# Designing a minibinder for the S1 motif of ribosomal protein bS1

The target is the S1 motif domain of small ribosomal subunit protein bS1 from Streptococcus pneumoniae.

Target sequence: GDVVTGKVARITSFGAFIDLGGVDGLVHLTELSHERNVSPKSVVTVGEEIEVKILDLNEEEGRVSLSLK

Starting binder: QALPLYELLSPEERRAFITFLFKVDRYAQSRGIPEEFDASVSADDLYRFFQSLSEREKRRIPKMSDEELAIRLFAFLEENR

The predicted pose of the binder on its target:
């Protein structure tokens, strides 16, 4: 559950990749909004700094699952 | 009620799925055509492929090369159009 700030690095049809300063995170499309069928491009923009909630931290792989809900 | 399929995954399956998504994105970037890949492979396609894997196969995802995983994905999509 911690909230952190990251920079949107890439947007795909399944979510948005977030640069957290040496650790990569992903906001899956189901975590972008409470609304269903929301396009990732409609919620975030590449280069944007956003606050995201940590859902799961995989330190062994250096990857983080994130949410905007 | 339609539940998002992603939310039906166990915590361990979800970790494997996230790893899978990172590897697929890395493959697309290595090919220099991430936009074309994204247009041809939907989020539903990725989920359907992942759910076709056994628990053993899902645990192997971190150990598979990005290319090996992508080859299996494309084979699945061709077979299941």
């Amino acid at each position: 559950g911690d909230v952190v700030t990251g920079k949107v690095a890439r947007i795909t049809s399944f979510g948005a990749f977030i640069d957290l300063g040496g650790v990569d995170g992903l906001v899956h499309l189901t975590e972008l909004s409470h609304e269903r069928n929301v396009s990732p491009k409609s919620v975030v923009t590449v280069g944007e700094e956003i606050e995201v909630k940590i859902l799961d931290l995989n330190e062994e792989e250096g990857r983080v699952s994130l949410s905007l809900k | 009620q339609a539940l998002p399929l992603y939310e039906l995954l166990s915590p361990e399956e979800r970790r494997a799925f996230i790893t899978f998504l990172f590897k697929v994105d890395r493959y697309a970037q290595s090919r220099g055509i991430p936009e074309e890949f994204d247009a041809s492979v939907s989020a539903d396609d990725l989920y359907r492929f992942f759910q076709s894997l056994s628990e053993r196969e899902k645990r192997r995802i971190p150990k598979m090369s990005d290319e090996e995983l992508a080859i299996r994905l494309f084979a699945f999509l061709e077979e299941n159009r």

Every structure and outcome here is computed, and none comes from a measurement.

## Helix 2 and its surroundings

Design 1 changes binder arginine 14 to lysine, glutamine 29 to arginine and aspartate 38 to asparagine. Arg14 has no stable target contact, Gln29 rests on target Arg10, and Asp38 meets target Thr12 and hydrogen-bonds to Ser13. Is this variant predicted to bind worse?

Result: No, better, and it becomes the parent sequence. Asn38 retains only target Thr12, Arg29 sits by the like-charged target Arg10, and salt bridges disappear elsewhere. New packing of binder Ile18 against target Leu26 may compensate, but no single substitution can be credited.

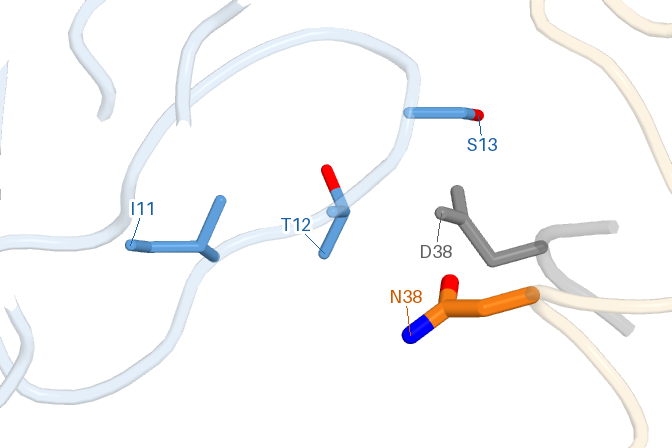
Aspartate 38 to asparagine, old side chain gray and new orange, with target Ile11, Thr12 and Ser13 in blue. Throughout, dashed lines are the polar contacts of just the one model drawn; the text goes by what most predictions agree on, which may be fewer bonds.

Design 2 changes leucine 3 to alanine and phenylalanine 22 to tyrosine. Leu3 contacts target Thr30 and Arg36; Phe22 nestles among target Phe17, Asp24, Gly25, Leu26, Arg63 and Val64. Gain, loss or no change in predicted affinity?

Result: A large loss, so the parent stays. Ala3 loses target Arg36. Tyr22 hydrogen-bonds to the target backbone at Asp24, Leu26 and Val64 but packs less widely. Burying its hydroxyl may cost more than those bonds repay.

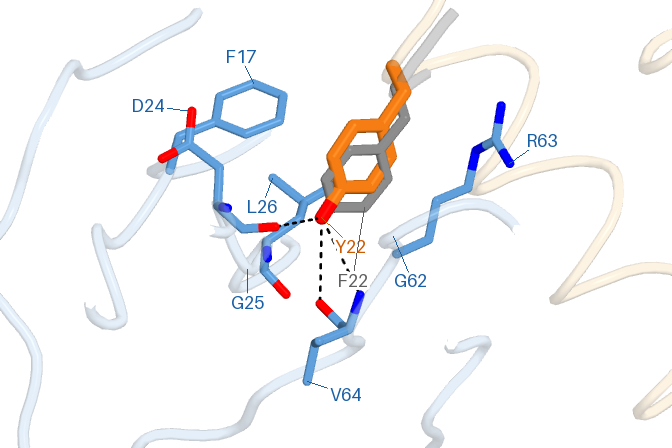
Phenylalanine 22 to tyrosine, with target Phe17, Asp24, Leu26 and Val64.

Design 3 changes binder proline 4 to alanine and phenylalanine 17 to histidine. The old residues only graze target Arg36 and His28, respectively. Does the variant lose predicted affinity?

Result: No, it gains, and becomes the parent sequence. Both contacts remain marginal and do not explain the improvement.

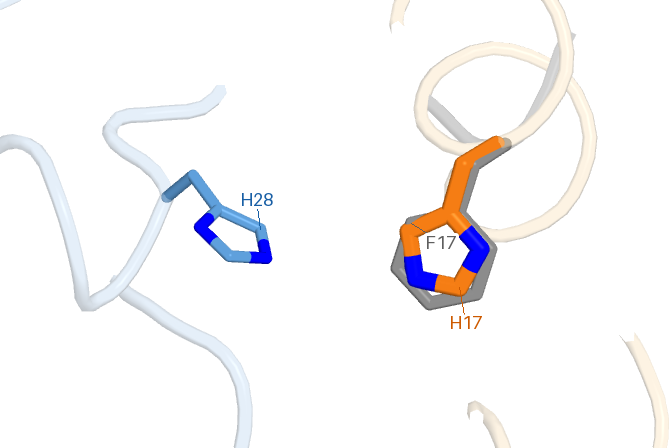
Binder phenylalanine 17 to histidine, with target His28.

Design 4 pairs phenylalanine 22 to tyrosine with valine 41 to alanine. Phe22 lies against the target's strands, while Val41, in a loop, brushes target Ser13. Does this weaken the modelled interaction?

Result: Yes, it weakens, and the pair is dropped. Ala41's backbone hydrogen-bonds to target Ser13, while Ala43's bond there disappears. Tyr22 again trades packing for hydrogen bonds, possibly a poor exchange.

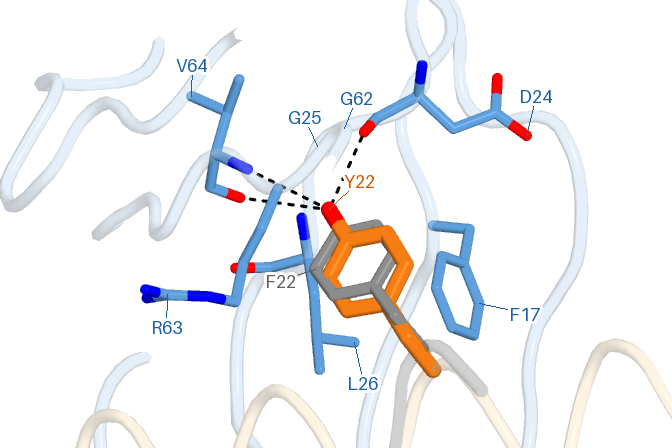
Phenylalanine 22 to tyrosine, with target Asp24, Gly25, Leu26 and Arg63.

## Helix 6

Design 5 changes phenylalanine 74 to glycine and glutamate 79 to alanine. Neither binder residue touches the target consistently. Does this reduce predicted affinity?

Result: Yes, it seems to fall sharply, and the parent stands. Neither replacement makes steady contact either. Glycine removes a large side chain and favors helices poorly, so it may destabilize the binder's fold.

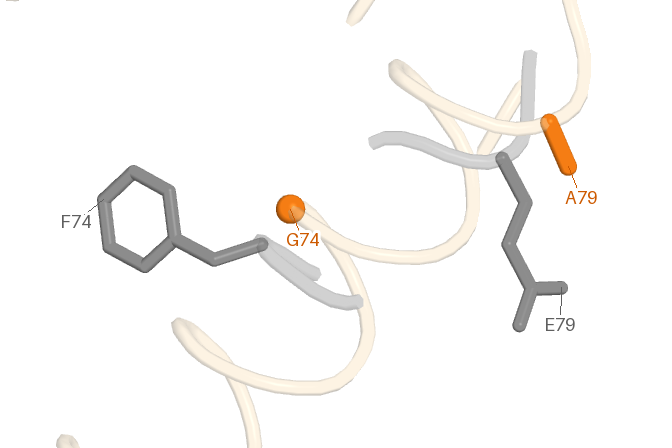
Phenylalanine 74 to glycine and glutamate 79 to alanine, with no target residue near enough to draw.

## Around target Phe14 and His28

Design 6 changes leucine 21 to tyrosine, valine 41 to phenylalanine and alanine 43 to leucine. Leu21 lies against target Phe14 and Leu26, and Val41 skims target Ser13. Ala43 touches target Phe14 and bonds to Ser13 through its backbone. Is the variant expected to bind worse?

Result: Yes, worse, and it is set aside. Tyr21 adds target His28, Phe41 stays peripheral, and Leu43 loses the backbone bond. The extra bulk may fit poorly around target Phe14.

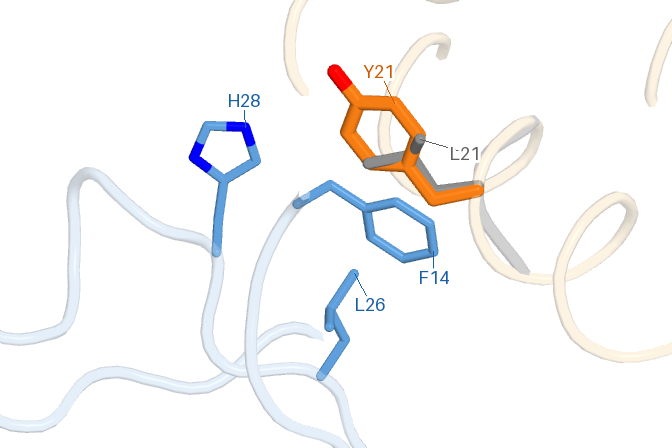
Leucine 21 to tyrosine, with target Phe14, Leu26 and His28.

Design 7 changes tyrosine 6 to serine and asparagine 38 to phenylalanine. Tyr6 covers target His28 and Thr30; Asn38 touches target Thr12. Gain, loss or no change in computed affinity?

Result: Loss, so neither is kept. Phe38 adds target Phe14, but Ser6 scarcely reaches the tyrosine's partners, suggesting that the ring supplies useful packing.

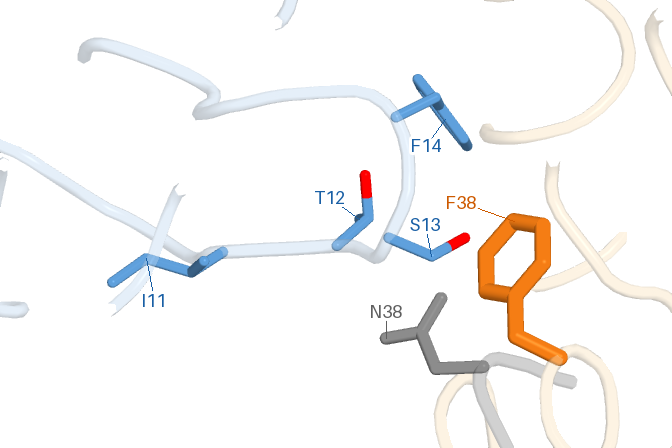
Asparagine 38 to phenylalanine, with target Thr12, Ser13 and Phe14.

Design 8 changes glutamate 7 to tyrosine and leucine 21 to valine. Glu7 forms a salt bridge with target Arg36, and Leu21 contacts target Phe14 and Leu26. Does the variant lose predicted affinity?

Result: Yes, a great deal, and the parent remains. Tyr7 replaces the bridge with packing against target Thr30 and Arg36. Val21 keeps leucine's partners, but this shorter, beta-branched residue may suit both the hydrophobic patch and its own helix less well.

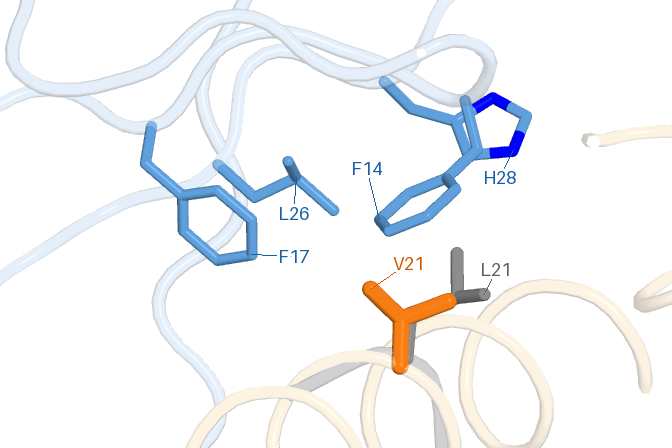
Leucine 21 to valine, with target Phe14, Phe17, Leu26 and His28.

## The binder's amino terminus

Design 9 changes glutamine 1 to tyrosine and alanine 4 to serine. The old residues lightly touch target Asn37 and Arg36, respectively. Does this weaken the predicted interaction?

Result: Yes, greatly, and both are discarded. The contacts remain faint and offer no explanation.

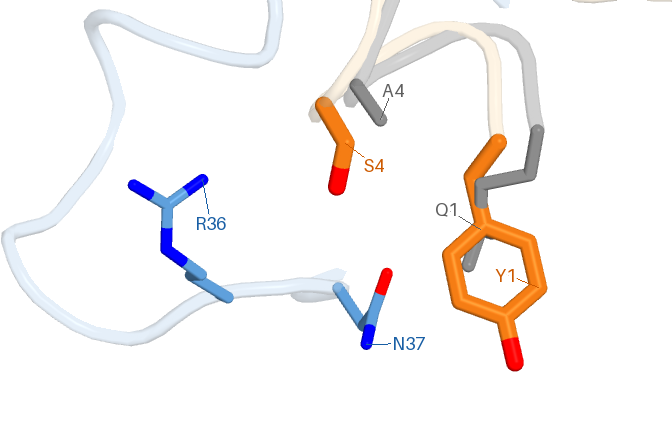
Glutamine 1 to tyrosine and alanine 4 to serine, with target Arg36 and Asn37.

Design 10 changes alanine 2 to valine and leucine 3 to alanine. Ala2 has no regular partner, while Leu3 now contacts target Leu29, Thr30 and Asn37. Does this reduce computed affinity?

Result: No, it seems to increase, and this becomes the parent sequence. Val2 grazes target Leu29, Ala3 grazes target Leu29 and Thr30, and binder Glu7 loses its salt bridge. These contacts do not explain the gain, but they suggest that Leu3 is dispensable and cast more suspicion on Tyr22 in design 2.

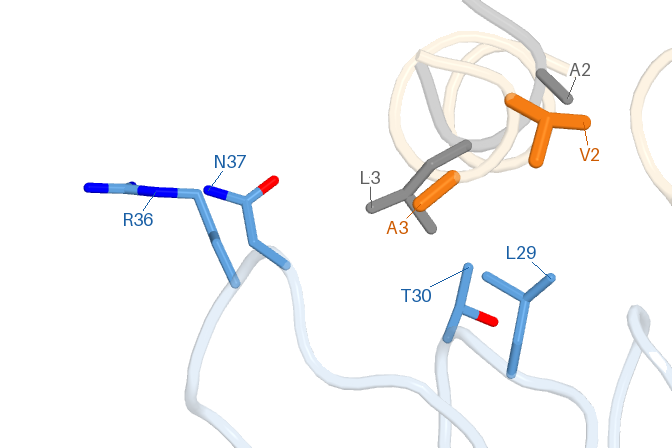
Leucine 3 to alanine and alanine 2 to valine, with target Leu29, Thr30, Arg36 and Asn37.

## The target's strands and their borders

Design 11 changes leucine 21 to glutamate and asparagine 38 to serine. Leu21 sits on target Phe14 and Leu26, and Asn38 on target Thr12. Is the variant predicted to bind worse?

Result: Yes, far worse, so the parent stays. Ser38 makes only glancing contact. Glu21 hydrogen-bonds to target His28 but holds a charge against leucine's hydrophobic partners, where shedding water is probably costly.

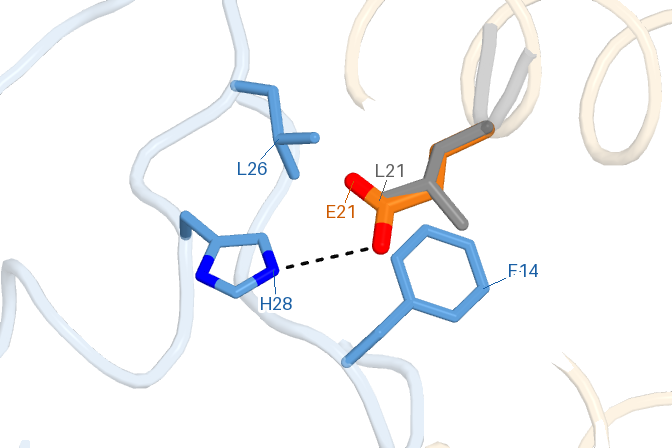
Leucine 21 to glutamate, with target Phe14, Leu26 and His28.

Design 12 changes tyrosine 6 to glutamate and proline 62 to threonine. Tyr6 leans on target His28 and Thr30, and Pro62 on target Glu61. Gain, loss or no change in modelled affinity?

Result: Loss, and neither carries forward. Both positions keep their partners, with Glu6 adding hydrogen bonds. As in design 7, a polar side chain may be a poor replacement for the ring.

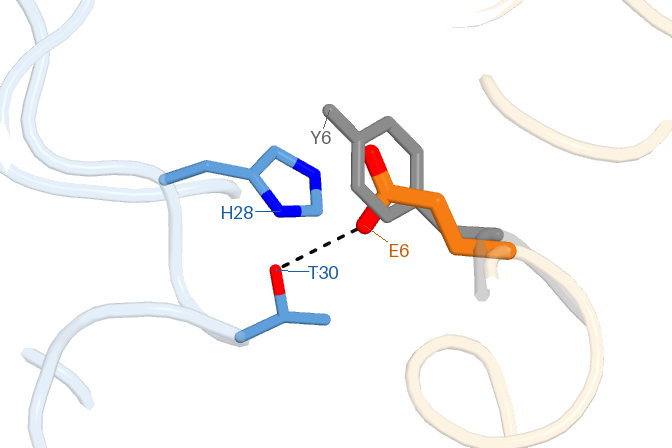
Tyrosine 6 to glutamate, with target His28 and Thr30.

Design 13 combines phenylalanine 22 to tyrosine with asparagine 38 to leucine. Phe22 occupies the site around target Phe17 and Leu26, and Asn38 meets target Thr12. Does the variant lose predicted affinity?

Result: Yes, heavily, leaving the parent unchanged. Leu38 hardly reaches target Thr12 and Ser13. Tyr22 retains most of the packing this time and again bonds to the target backbone, so hydroxyl burial is a plausible cost shared by all the Tyr22 designs.

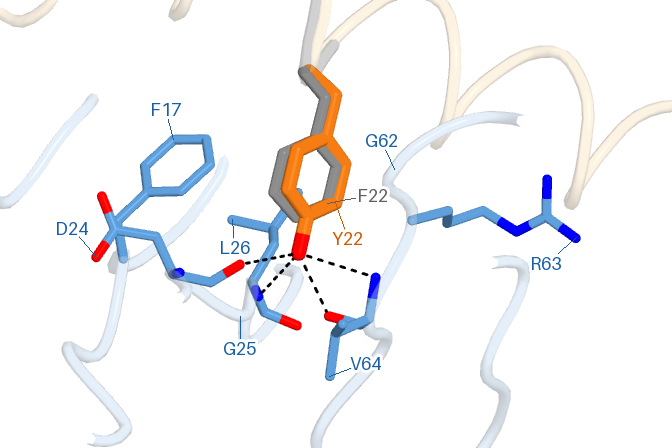
Phenylalanine 22 to tyrosine, with target Phe17, Gly25, Leu26 and Val64.

Design 14 changes isoleucine 18 to phenylalanine, threonine 19 to tyrosine and alanine 43 to lysine. Ile18 contacts target Leu26, His28 and Arg63, Thr19 hydrogen-bonds to that arginine, and Ala43 adjoins target Ser13 and Phe14. Does this weaken the modelled interaction?

Result: Yes, severely, and all are dropped. Phe18 exchanges target Arg63 for Ser65, and Tyr19 bonds to target Asn58 instead. Lys43 loses target Phe14 and the backbone bond to Ser13. The larger residues may shift the binder, since Phe22 also loses target Val64.

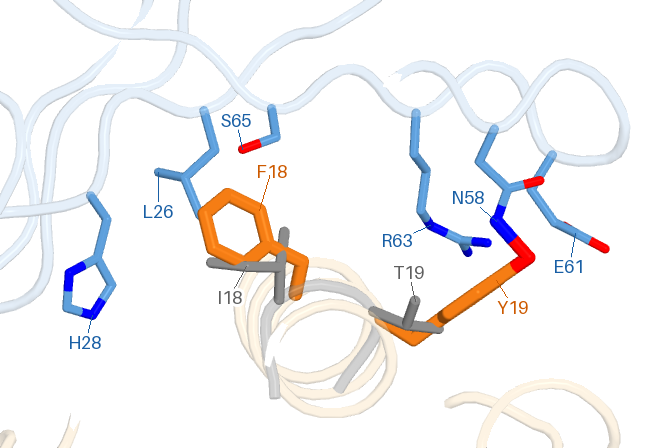
Isoleucine 18 to phenylalanine and threonine 19 to tyrosine, with target Leu26, His28, Asn58 and Arg63.

Design 15 changes arginine 15 to aspartate, isoleucine 18 to asparagine and threonine 19 to glycine. All the old residues contact target Arg63, and Ile18 also meets target Leu26 and His28. Does this reduce predicted affinity?

Result: Yes, it seems to drop steeply, and the parent stands. Asp15 forms a salt bridge with target Arg63 but approaches the like-charged Asp56. Asn18 bonds to target Ser65 and loses His28 and Arg63, while Gly19 makes little contact. Reduced hydrophobic packing and a less stable helix may outweigh the new bonds.

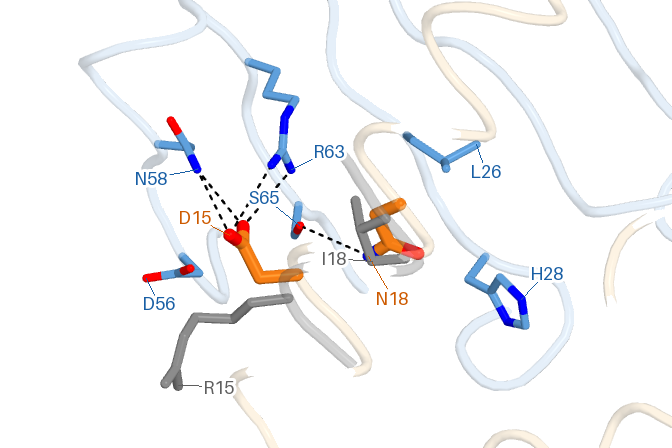
Isoleucine 18 to asparagine and arginine 15 to aspartate, with target Leu26, Asp56, Arg63 and Ser65.

Design 16 changes alanine 3 to asparagine, asparagine 38 to histidine and proline 62 to isoleucine. Ala3 brushes target Leu29 and Thr30, Asn38 touches target Thr12, and Pro62 touches target Glu61. Is the variant expected to bind worse?

Result: Yes, worse, and it is not kept. Asn3 packs more closely, His38 adds target Phe14, and Ile62 retains target Glu61. Binder Glu7 loses target Thr30, but the contacts give no clear cause.

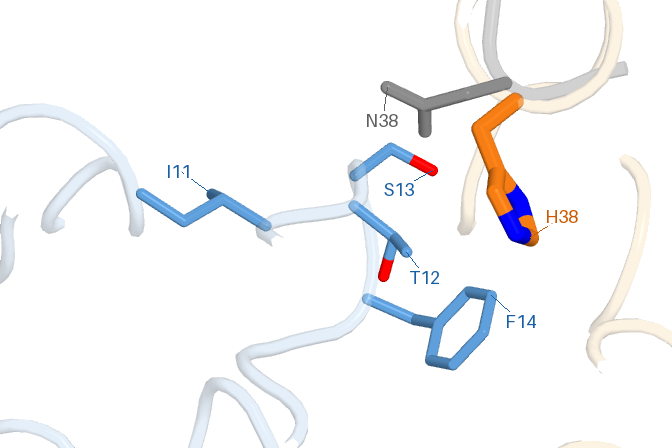
Asparagine 38 to histidine, with target Thr12, Ser13 and Phe14.

Design 17 changes arginine 15 to lysine, valine 41 to leucine and proline 62 to methionine. Arg15 lies against target Arg63, Val41 skims target Ser13, and Pro62 meets target Glu61. Gain, loss or no change in predicted affinity?

Result: Loss, so the parent is retained. Lys15 and Met62 keep the same partners, and Leu41's backbone bonds to target Ser13. Contacts do not explain the loss, though proline's rigidity may matter, as every design replacing Pro62 fares worse.

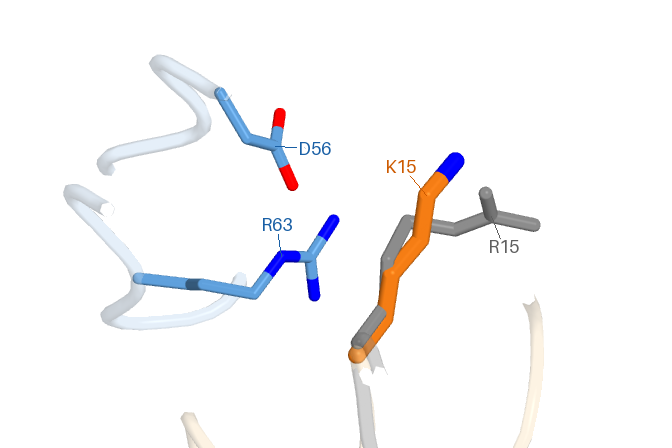
Arginine 15 to lysine, with target Asp56 and Arg63.

## The whole interface

Design 10, which also carries the substitutions of designs 1 and 3, is the best overall and is predicted to bind far better than the start, with a confidently modelled interface.

Its sequence: QVAALYELLSPEEKRAHITFLFKVDRYARSRGIPEEFNASVSADDLYRFFQSLSEREKRRIPKMSDEELAIRLFAFLEENR

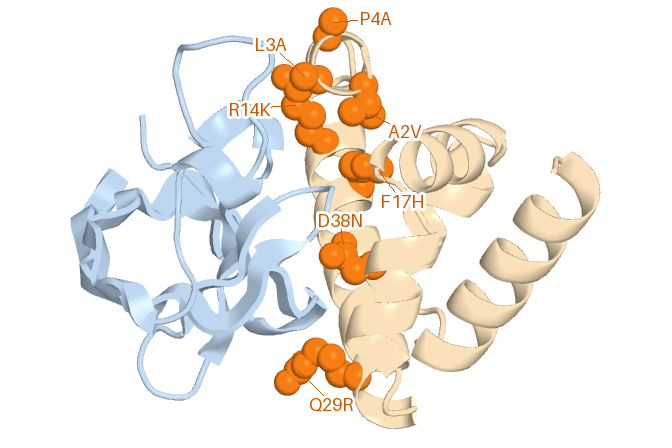
The final complex, target pale blue and binder pale orange, with side chains that differ from the start as orange spheres.

Because substitutions always come in groups, preferences at single positions are inferences. The predictions favor a hydrophobic face on binder helix 2, with Ile18, Leu21 and Phe22 covering target Phe14, Phe17 and Leu26. That means medium-sized aliphatic side chains at 18 and 21, and an aromatic ring without a hydroxyl at 22.

Around that face, they favor an aromatic Tyr6, a small Ala43, a compact polar Asn38 and a rigid Pro62. The best design also keeps Thr19 bonded to target Arg63, along with contacts that go untested: Asp25's salt bridge to target Arg10 and Leu46's packing against target Phe14.

The predictions disfavor charge, polarity or extra bulk on the hydrophobic face, and glycine in helices, even away from the target. Added hydrogen bonds or contacts alone are no sign of better predicted binding.